Mutations in a nanobody modelled against a thioesterase domain-containing protein

The starting design was a 113-residue nanobody (VHH), modelled with its CDR2 and neighbouring framework lying across strands and loops of a thioesterase domain-containing protein from Eubacteriales. All structures and binding changes described here came from computational prediction, and none was measured.

Target sequence: MKALYERIRSSFDRQNFLALLGAELESVELGRVVISCRRREDLTQQQGFLHGGVVTSIADVTCGYTALTVIPERQEVLTVEFKINLLRPVTGRKIIAAGSVVKAGSSPVITEAEVTDADSGKPAAKMLATMIPAAKKEEPV

Starting nanobody sequence: QVQLQESGGGLVQPGGSLRLSCAASGTDLSLYPVGWYRQAPGKERELVASIYSPTFMHYAESVEGRFTISRDNVKNTLYLQMNSLKPEDTAMYYCRDSKTDSWGQGTQVTVSS

This is the structural model for those sequences.
């Protein structure tokens, strides 16, 4: 559990894009990762809603890290495909994406994420994603 | 078949406490998210608290610090400990399982002197 958290945390902290978004890693469990992101003015679309691209990015990363929790430590994960349904505009101050494993076979790993508007508790998006394990890049590059 | 049964509501004086329970069958409440909602007469149902993982919970601002959500996986039961109750907390309280989008029938909480 401590090693799993540190594996995910270390990867999360190296993602410049997540730092740009202000994403926060809220919890890491085997087969479940929770990531949040605050709605900021610089992340909104023209009507003031949280941009669908931000919702999609948070859902994707959540699916990816959820898959990584069930993949051997020597491997990384690559997204093959996903589908997202954007169900409601986000007007609350925060979204919360919670990932689950749908299928944890050797390859592929199928994960899903439910994105919730934290203020209303209503679903904002649902993603189903296909992930594959990949060998880590050799350290001296 | 999913069934959610709330209990533990009642009449209580301001400042009092209640503990609500939601017993589940046909679903596993450890498959988050799960949570409590409430609906006062003439108002829309609103979120009270949710559990997103064993270690991450979210609370509405109006109840933070006063209410605590928890669950017992052995009993497959969701709880809401409500302390320092106020008249504004008067409502029908419902548990919800987000994975199956299932609701219970509700339990009434009335805070009145």
């Amino acid at each position: 559990m401590k090693a799993l958290y540190e594996r995910i945390r270390s990867s999360f902290d190296r993602q410049n894009f997540l730092a740009l978004l202000g994403a926060e890693l809220e919890s890491v469990e085997l087969g479940r990762v929770v990531i949040s992101c605050r709605r900021r003015e610089d992340l909104t679309q023209q009507q003031g809603f949280l941009h669908g691209g931000v919702v999609t990015s948070i859902a994707d990363v959540t699916c990816g890290y959820t898959a990584l929790t069930v993949i051997p430590e020597r491997q990384e994960v690559l997204t093959v495909e996903f589908k997202i349904n954007l169900l409601r505009p986000v007007t609350g101050r925060k979204i919360i994406a919670a990932g689950s494993v749908v299928k944890a076979g050797s390859s592929p790993v199928i994960t899903e994420a439910e994105v919730t508007d934290a203020d209303s508790g209503k679903p904002a998006a649902k993603m189903l994603a296909t992930m594959i394990p990949a060998a880590k890049k050799e350290e001296p590059v | 078949q999913v069934q959610l049964q709330e209990s533990g509501g009642g009449l209580v004086q301001p400042g009092g406490s209640l503990r609500l329970s939601c017993a589940a069958s046909g679903t596993d409440l450890s498959l988050y998210p799960v949570g409590w909602y409430r609906q006062a007469p003439g108002k829309e149902r609103e979120l009270v608290a949710s559990i997103y993982s064993p270690t991450f919970m979210h609370y509405a601002e109006s109840v933070e610090g006063r209410f605590t959500i928890s669950r017992d996986n052995v009993k497959n039961t969701l709880y809401l400990q409500m302390n320092s109750l106020k008249p504004e907390d008067t409502a029908m309280y419902y548990c919800r399982d987000s994975k199956t989008d299932s609701w219970g029938q509700g339990t009434q909480v009335t805070v009145s002197s």

Residues are numbered sequentially along each chain, without an antibody numbering scheme. The binder's Y52, F56 and H58 covered a largely nonpolar patch formed by the target's V34, I96, T116 and A118, while binder residues 53 to 55 met its polar edge at S27 and E29. Framework residues Y37 and L47 lay against the target loop around G121, and the binder's E61 formed a salt bridge with the target's R93. In CDR3, S98 and K99 reached the target's E114 and E112, respectively. Each variant was built on and compared with the reference, meaning the best design so far, initially the starting design.

1. Y52->I + H58->M changed two CDR2 residues. Y52 had packed against the target's V34, I96 and T116 and made a backbone hydrogen bond to its R32, while H58 had touched I96 and hydrogen-bonded to the backbone of A118. The variant was predicted to bind far less avidly than the reference and was discarded. It could not be placed reliably on the target. Both replacements were hydrophobic, but losing two flat rings may have spoiled the fit.

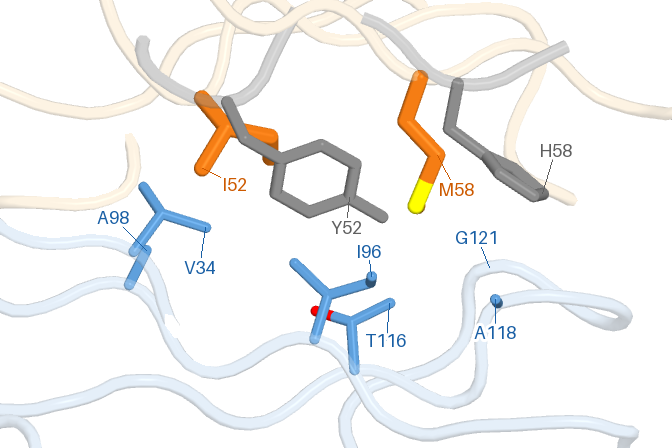
Y52->I + H58->M near the target's V34, I96, T116 and A118, with old side chains in gray, new ones in orange and target residues in blue. Each close-up shows one of several predicted models, with close polar atoms joined by dashes; only those that persist from model to model count as bonds in the text.

2. Y52->W + F56->K again altered the tyrosine over the nonpolar patch, along with a phenylalanine that had rested on the target's E26, V34 and I96. In short, the prediction was much worse, and the reference stood. No dependable pose emerged. Charged lysine would be a poor cover for valine and isoleucine, although the pair did not separate its effect from that of tryptophan.

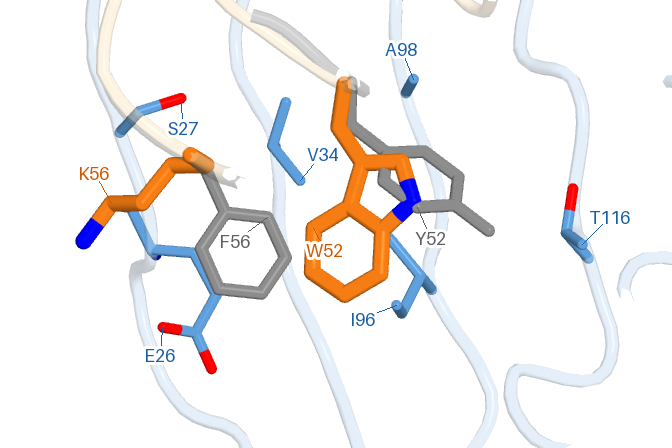
Y52->W + F56->K, overlaid on the earlier pose, near the target's E26, V34, I96 and T116.

3. Y32->P + Y52->W combined the same tryptophan with a change in CDR1, where the binder's Y32 had leaned on the target's R32. Carrying both, the binder was predicted to bind better, and it became the reference. P32 still touched R32, and W52 kept the backbone hydrogen bond while packing on the target's I96, A98 and T116. The binder's L47 gained a backbone hydrogen bond with the target's D119, and T55 lost its bond to E29. The larger ring may have filled the patch better, or proline may have steadied CDR1, but neither was isolated. Tryptophan was evidently tolerated, which cast suspicion on the lysine in variant 2.

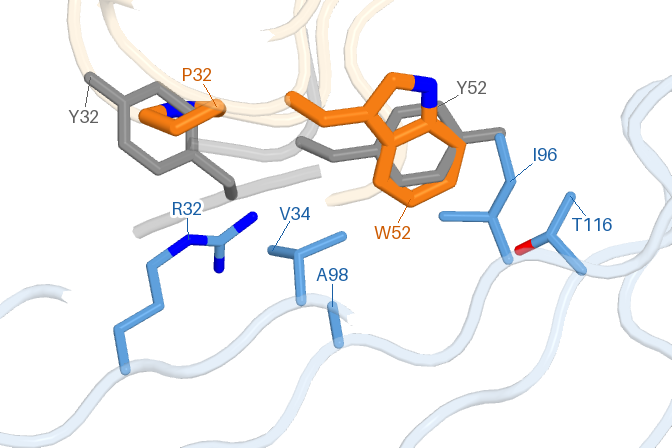
Y32->P + Y52->W near the target's R32, V34, I96, A98 and T116.

4. F56->G removed the CDR2 side chain that had covered the target's E26, V34 and I96. Computationally, this binder compared very unfavorably with the reference, and the mutation was dropped. Its position on the target was uncertain. Glycine offers no side chain to bury and loosens the backbone, so the phenyl ring was probably an anchor of the interface.

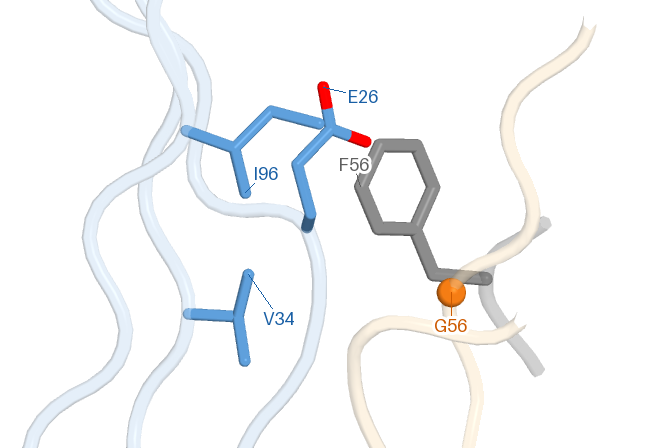
F56->G, overlaid on the earlier pose, near the target's E26, V34 and I96.

5. P33->M + P54->G replaced a CDR1 proline that had grazed the target's R32 and a CDR2 proline that had packed on its E29. With this pair, predicted binding ended up worse, and neither mutation was kept. Neither new residue held a steady contact. The binder's W52 and S53 lost their hydrogen bonds to R32 and S27, respectively, although T55 picked one up with S27. Removing two backbone constraints may have let the loops shift.

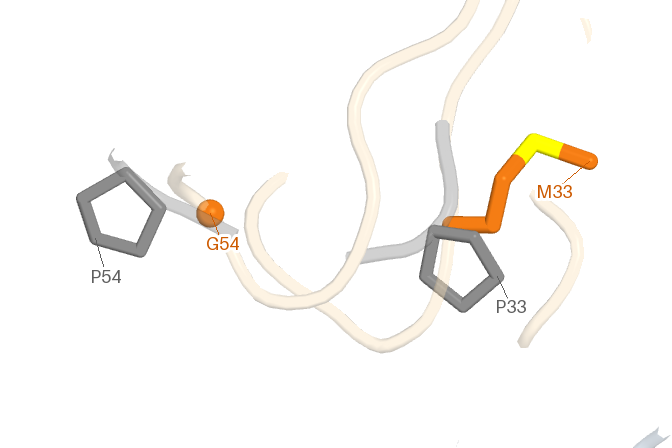
P33->M + P54->G, with the earlier binder overlaid on the new pose and no target residue near enough to draw.

6. R96->N changed a binder CDR3 residue that had made no lasting contact with the target. The variant was predicted to bind more avidly and became the reference. N96 made no lasting contact either, and the binder's Y37 lost its hydrogen bond to the backbone of the target's G121. The contacts did not explain the gain.

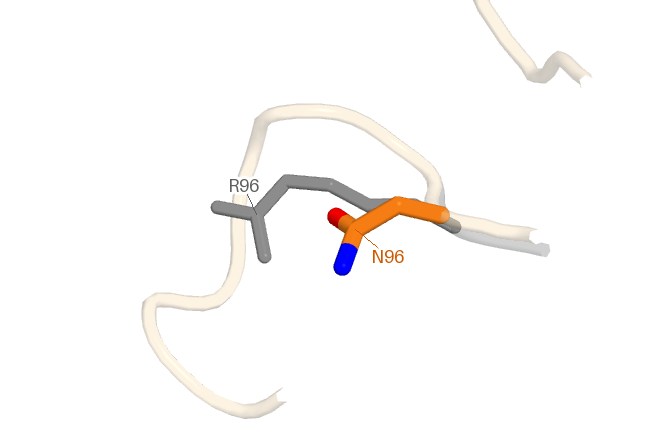
R96->N in the binder, with no target residue near enough to draw.

7. S53->R + S98->Y enlarged two binder serines. S53 had hydrogen-bonded to the target's S27, whereas S98 by now had no stable partner. The computed verdict was far worse, leaving the reference unchanged. The complex had no trustworthy pose. Arginine may have crowded the space beside the target's S27 and been repelled by its R32, but tyrosine could also have been responsible.

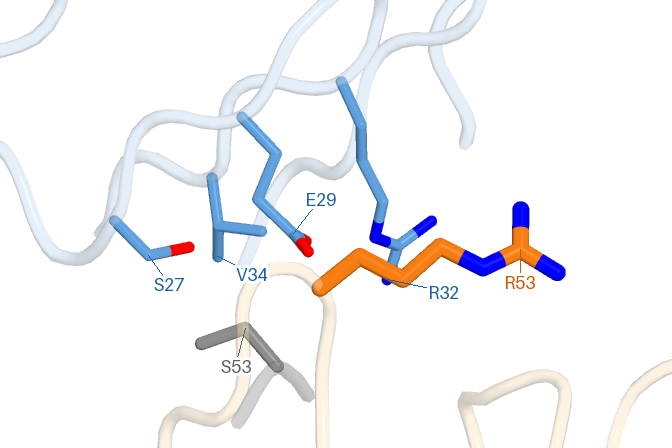
The S53->R mutation, overlaid on the earlier pose, near the target's S27, E29, R32 and V34.

8. N96->R + S98->M restored the arginine and added a methionine, at two CDR3 positions that had lacked steady target contacts. Carrying these, the binder was predicted to bind much like the reference, which was retained. R96 hydrogen-bonded to the backbone of the target's G121, and M98 brushed T116 and G121. The binder's Y37 regained its bond to G121, and L47 packed on A118. Given variant 6, a cost from arginine may have cancelled a benefit from methionine.

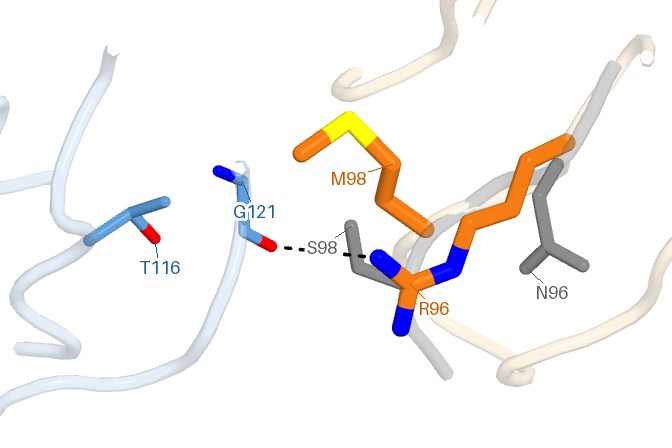
N96->R + S98->M near the target's T116 and G121.

9. F56->W enlarged the CDR2 ring that had sat on the target's E26, V34 and I96. Computationally, the variant bound less well than the reference and was set aside. W56 touched the same three residues and added a hydrogen bond to E26, so lost contacts did not account for the decline. The site may have suited the size of a phenyl ring, and an exposed hydrogen bond, competing with water, may have offered little in return.

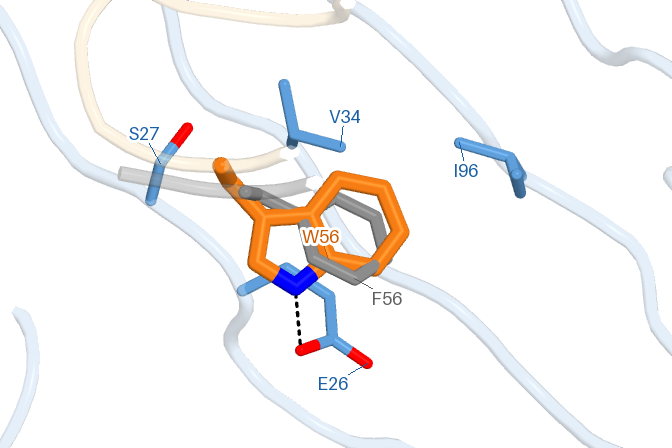
F56->W near the target's E26, S27, V34 and I96.

10. P32->W + S53->F put aromatic rings where the binder's proline had touched the target's R32 and its serine had hydrogen-bonded to S27. Predicted binding ended up far worse, and the pair was rejected. No reliable pose was found. As in variant 7, a bulky residue at binder position 53 accompanied a large loss, suggesting limited room, though both variants carried a second mutation.

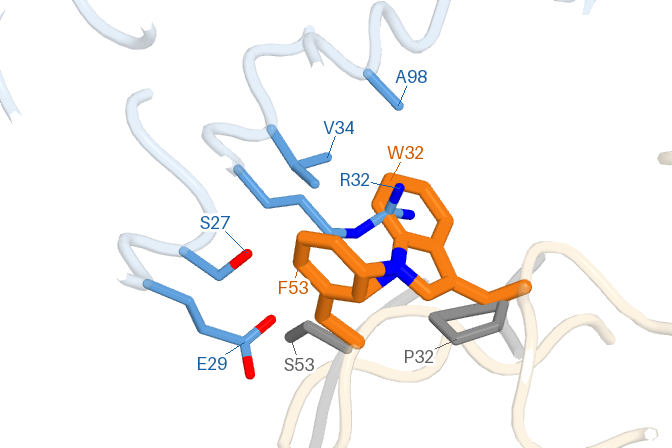
P32->W + S53->F, overlaid on the earlier pose, near the target's S27, E29, R32 and V34.

11. H58->N replaced the CDR2 histidine that had packed on the target's I96 and A118. The variant was expected to bind less avidly than the reference and was not carried forward. N58 still touched I96, but traded packing on A118 for a hydrogen bond to its backbone. The binder's Y59 gained a backbone bond to the target's R93, while L47 lost its own to D119. The histidine ring probably fitted this nonpolar surface better than a small amide did.

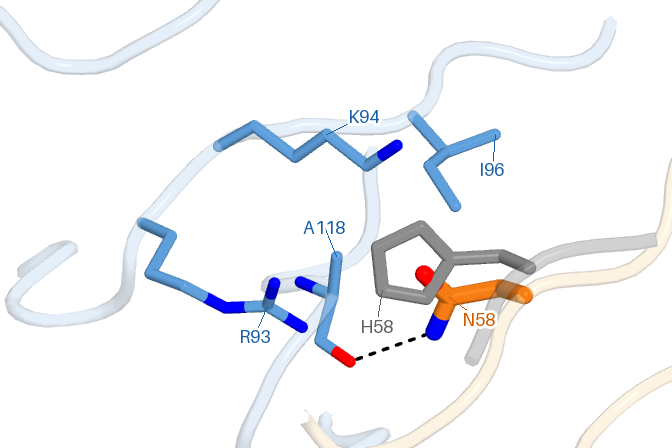
H58->N near the target's R93, K94, I96 and A118.

12. S98->M was made alone, replacing a CDR3 serine with no steady contact while the binder's N96 stayed in place. In a word, the prediction was better, and this variant became the reference. M98 only skimmed the target's T116 and G121, but the binder's Y37 recovered its hydrogen bond to G121 and L47 packed on A118. The flexible, nonpolar side chain may have helped seat the framework against this loop. The result also supported the idea that arginine had masked a gain in variant 8.

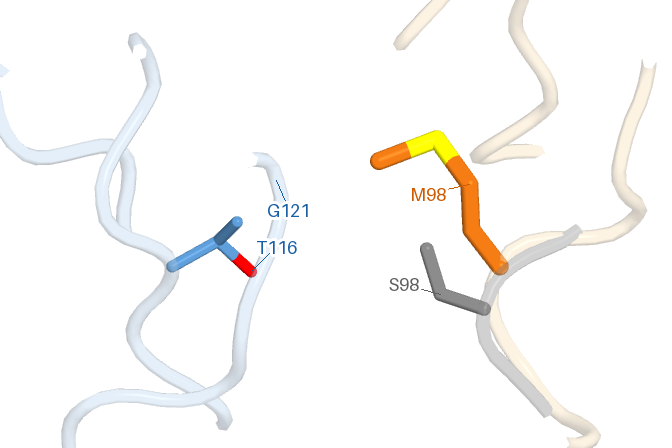
S98->M near the target's T116 and G121.

13. P33->A altered the CDR1 proline that had made only glancing contact with the target's R32. Carrying it, the binder was predicted to bind far worse, so proline was kept. A33 grazed R32 just as lightly, but the binder's Y37 lost its contacts with the target's G121, and L47 lost A118. New contacts, including a salt bridge from the binder's K99 to the target's E114, did not compensate. Proline may have acted through backbone shape, in line with variant 5, although it was unclear why that double mutation cost less.

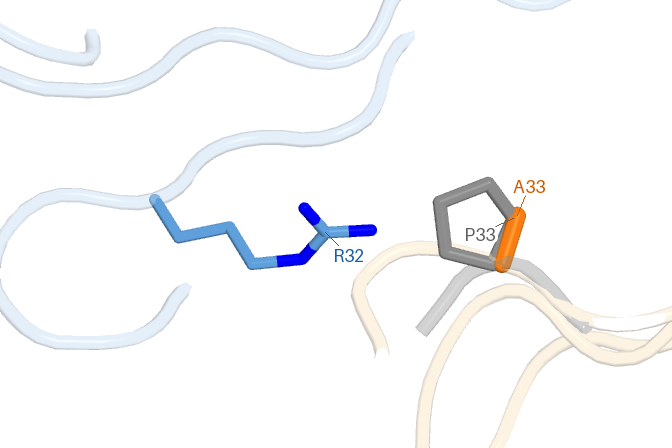
P33->A near the target's R32.

14. P54->L + F56->K changed the CDR2 proline beside the target's E29 and the phenylalanine over its E26, V34 and I96. Computationally, the variant bound far less favorably than the reference and was discarded. It lacked a dependable pose, as had the other variant carrying K56. Lysine was the likelier cause despite the nearby glutamate, though leucine could not be cleared.

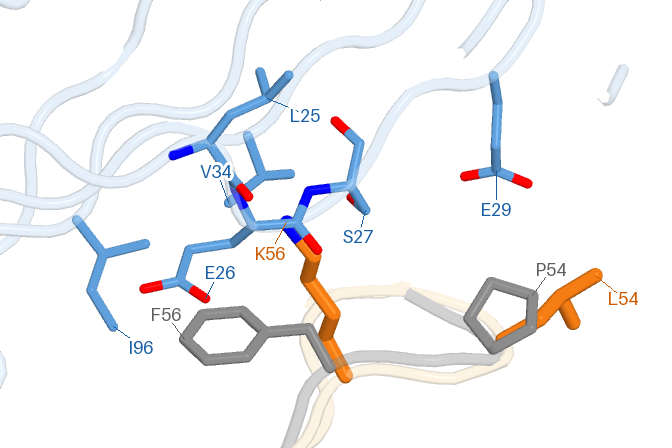
P54->L + F56->K, overlaid on the earlier pose, near the target's E26, E29, V34 and I96.

15. P54->A changed only the CDR2 proline that had packed against the target's E29. Predicted binding ended up about as before, and the reference was kept. A54 barely reached E29, so that contact apparently mattered little. This hinted that the loss in variant 5 came from removing the binder's P33 or from the flexibility of glycine.

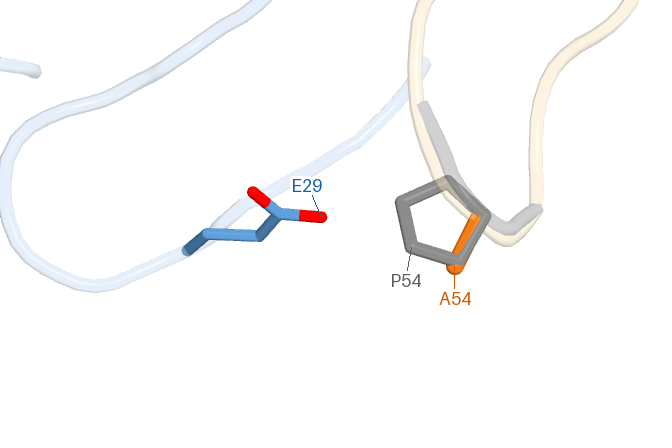
P54->A near the target's E29.

16. Y59->F removed the hydroxyl from a CDR2 residue with no persistent target contact. The variant was likely, by the prediction, to bind about as well as the reference, and it was not adopted. F59 also stayed clear of the target, suggesting that the hydroxyl had no role at the interface.

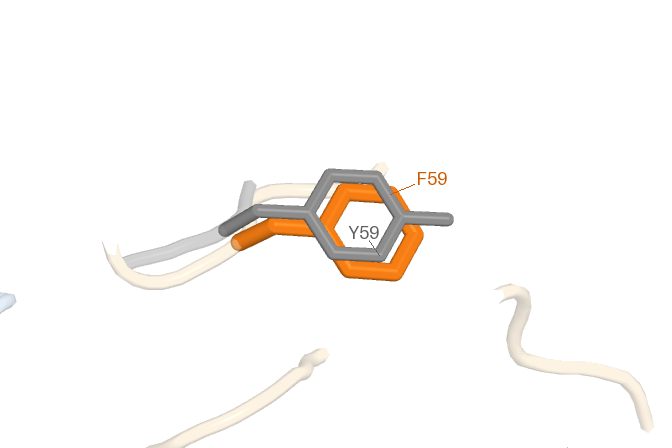
Y59->F in the binder, with no target residue near enough to draw.

The best design overall was variant 12, which carried Y32->P + Y52->W + R96->N + S98->M. It was predicted to bind far better than the starting design, with a confidently modelled interface.

Final nanobody sequence: QVQLQESGGGLVQPGGSLRLSCAASGTDLSLPPVGWYRQAPGKERELVASIWSPTFMHYAESVEGRFTISRDNVKNTLYLQMNSLKPEDTAMYYCNDMKTDSWGQGTQVTVSS

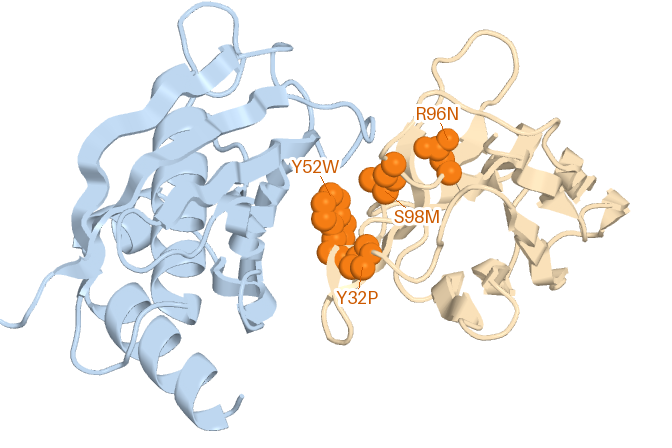
The final complex, with the target in pale blue, the binder in pale orange and side chains that differ from the start as orange spheres.

For this target, the predictions favored a set of CDR2 rings over the patch around V34, I96, T116 and A118. The binder did best with phenylalanine at 56, histidine at 58 and tryptophan at 52, the last introduced together with proline at 32. They also favored proline at binder position 33 and, less certainly, a small hydrogen-bonding residue at 53 facing the target's S27. In CDR3, N96 and M98 were preferred despite little direct contact. The unvaried framework completed the interface, with Y37 and L47 on the target's A118 to G121 loop and E61 paired with its R93. Binder positions 54 and 59 tolerated alanine and phenylalanine, respectively.

The predictions argued against shrinking or enlarging the binder's F56, replacing P33, putting asparagine at 58 or restoring arginine at 96. Paired mutations also cautioned against charge at 56 and bulk at 53. Extra hydrogen bonds and salt bridges were a poor guide, and ring fit and loop shape appeared to matter more.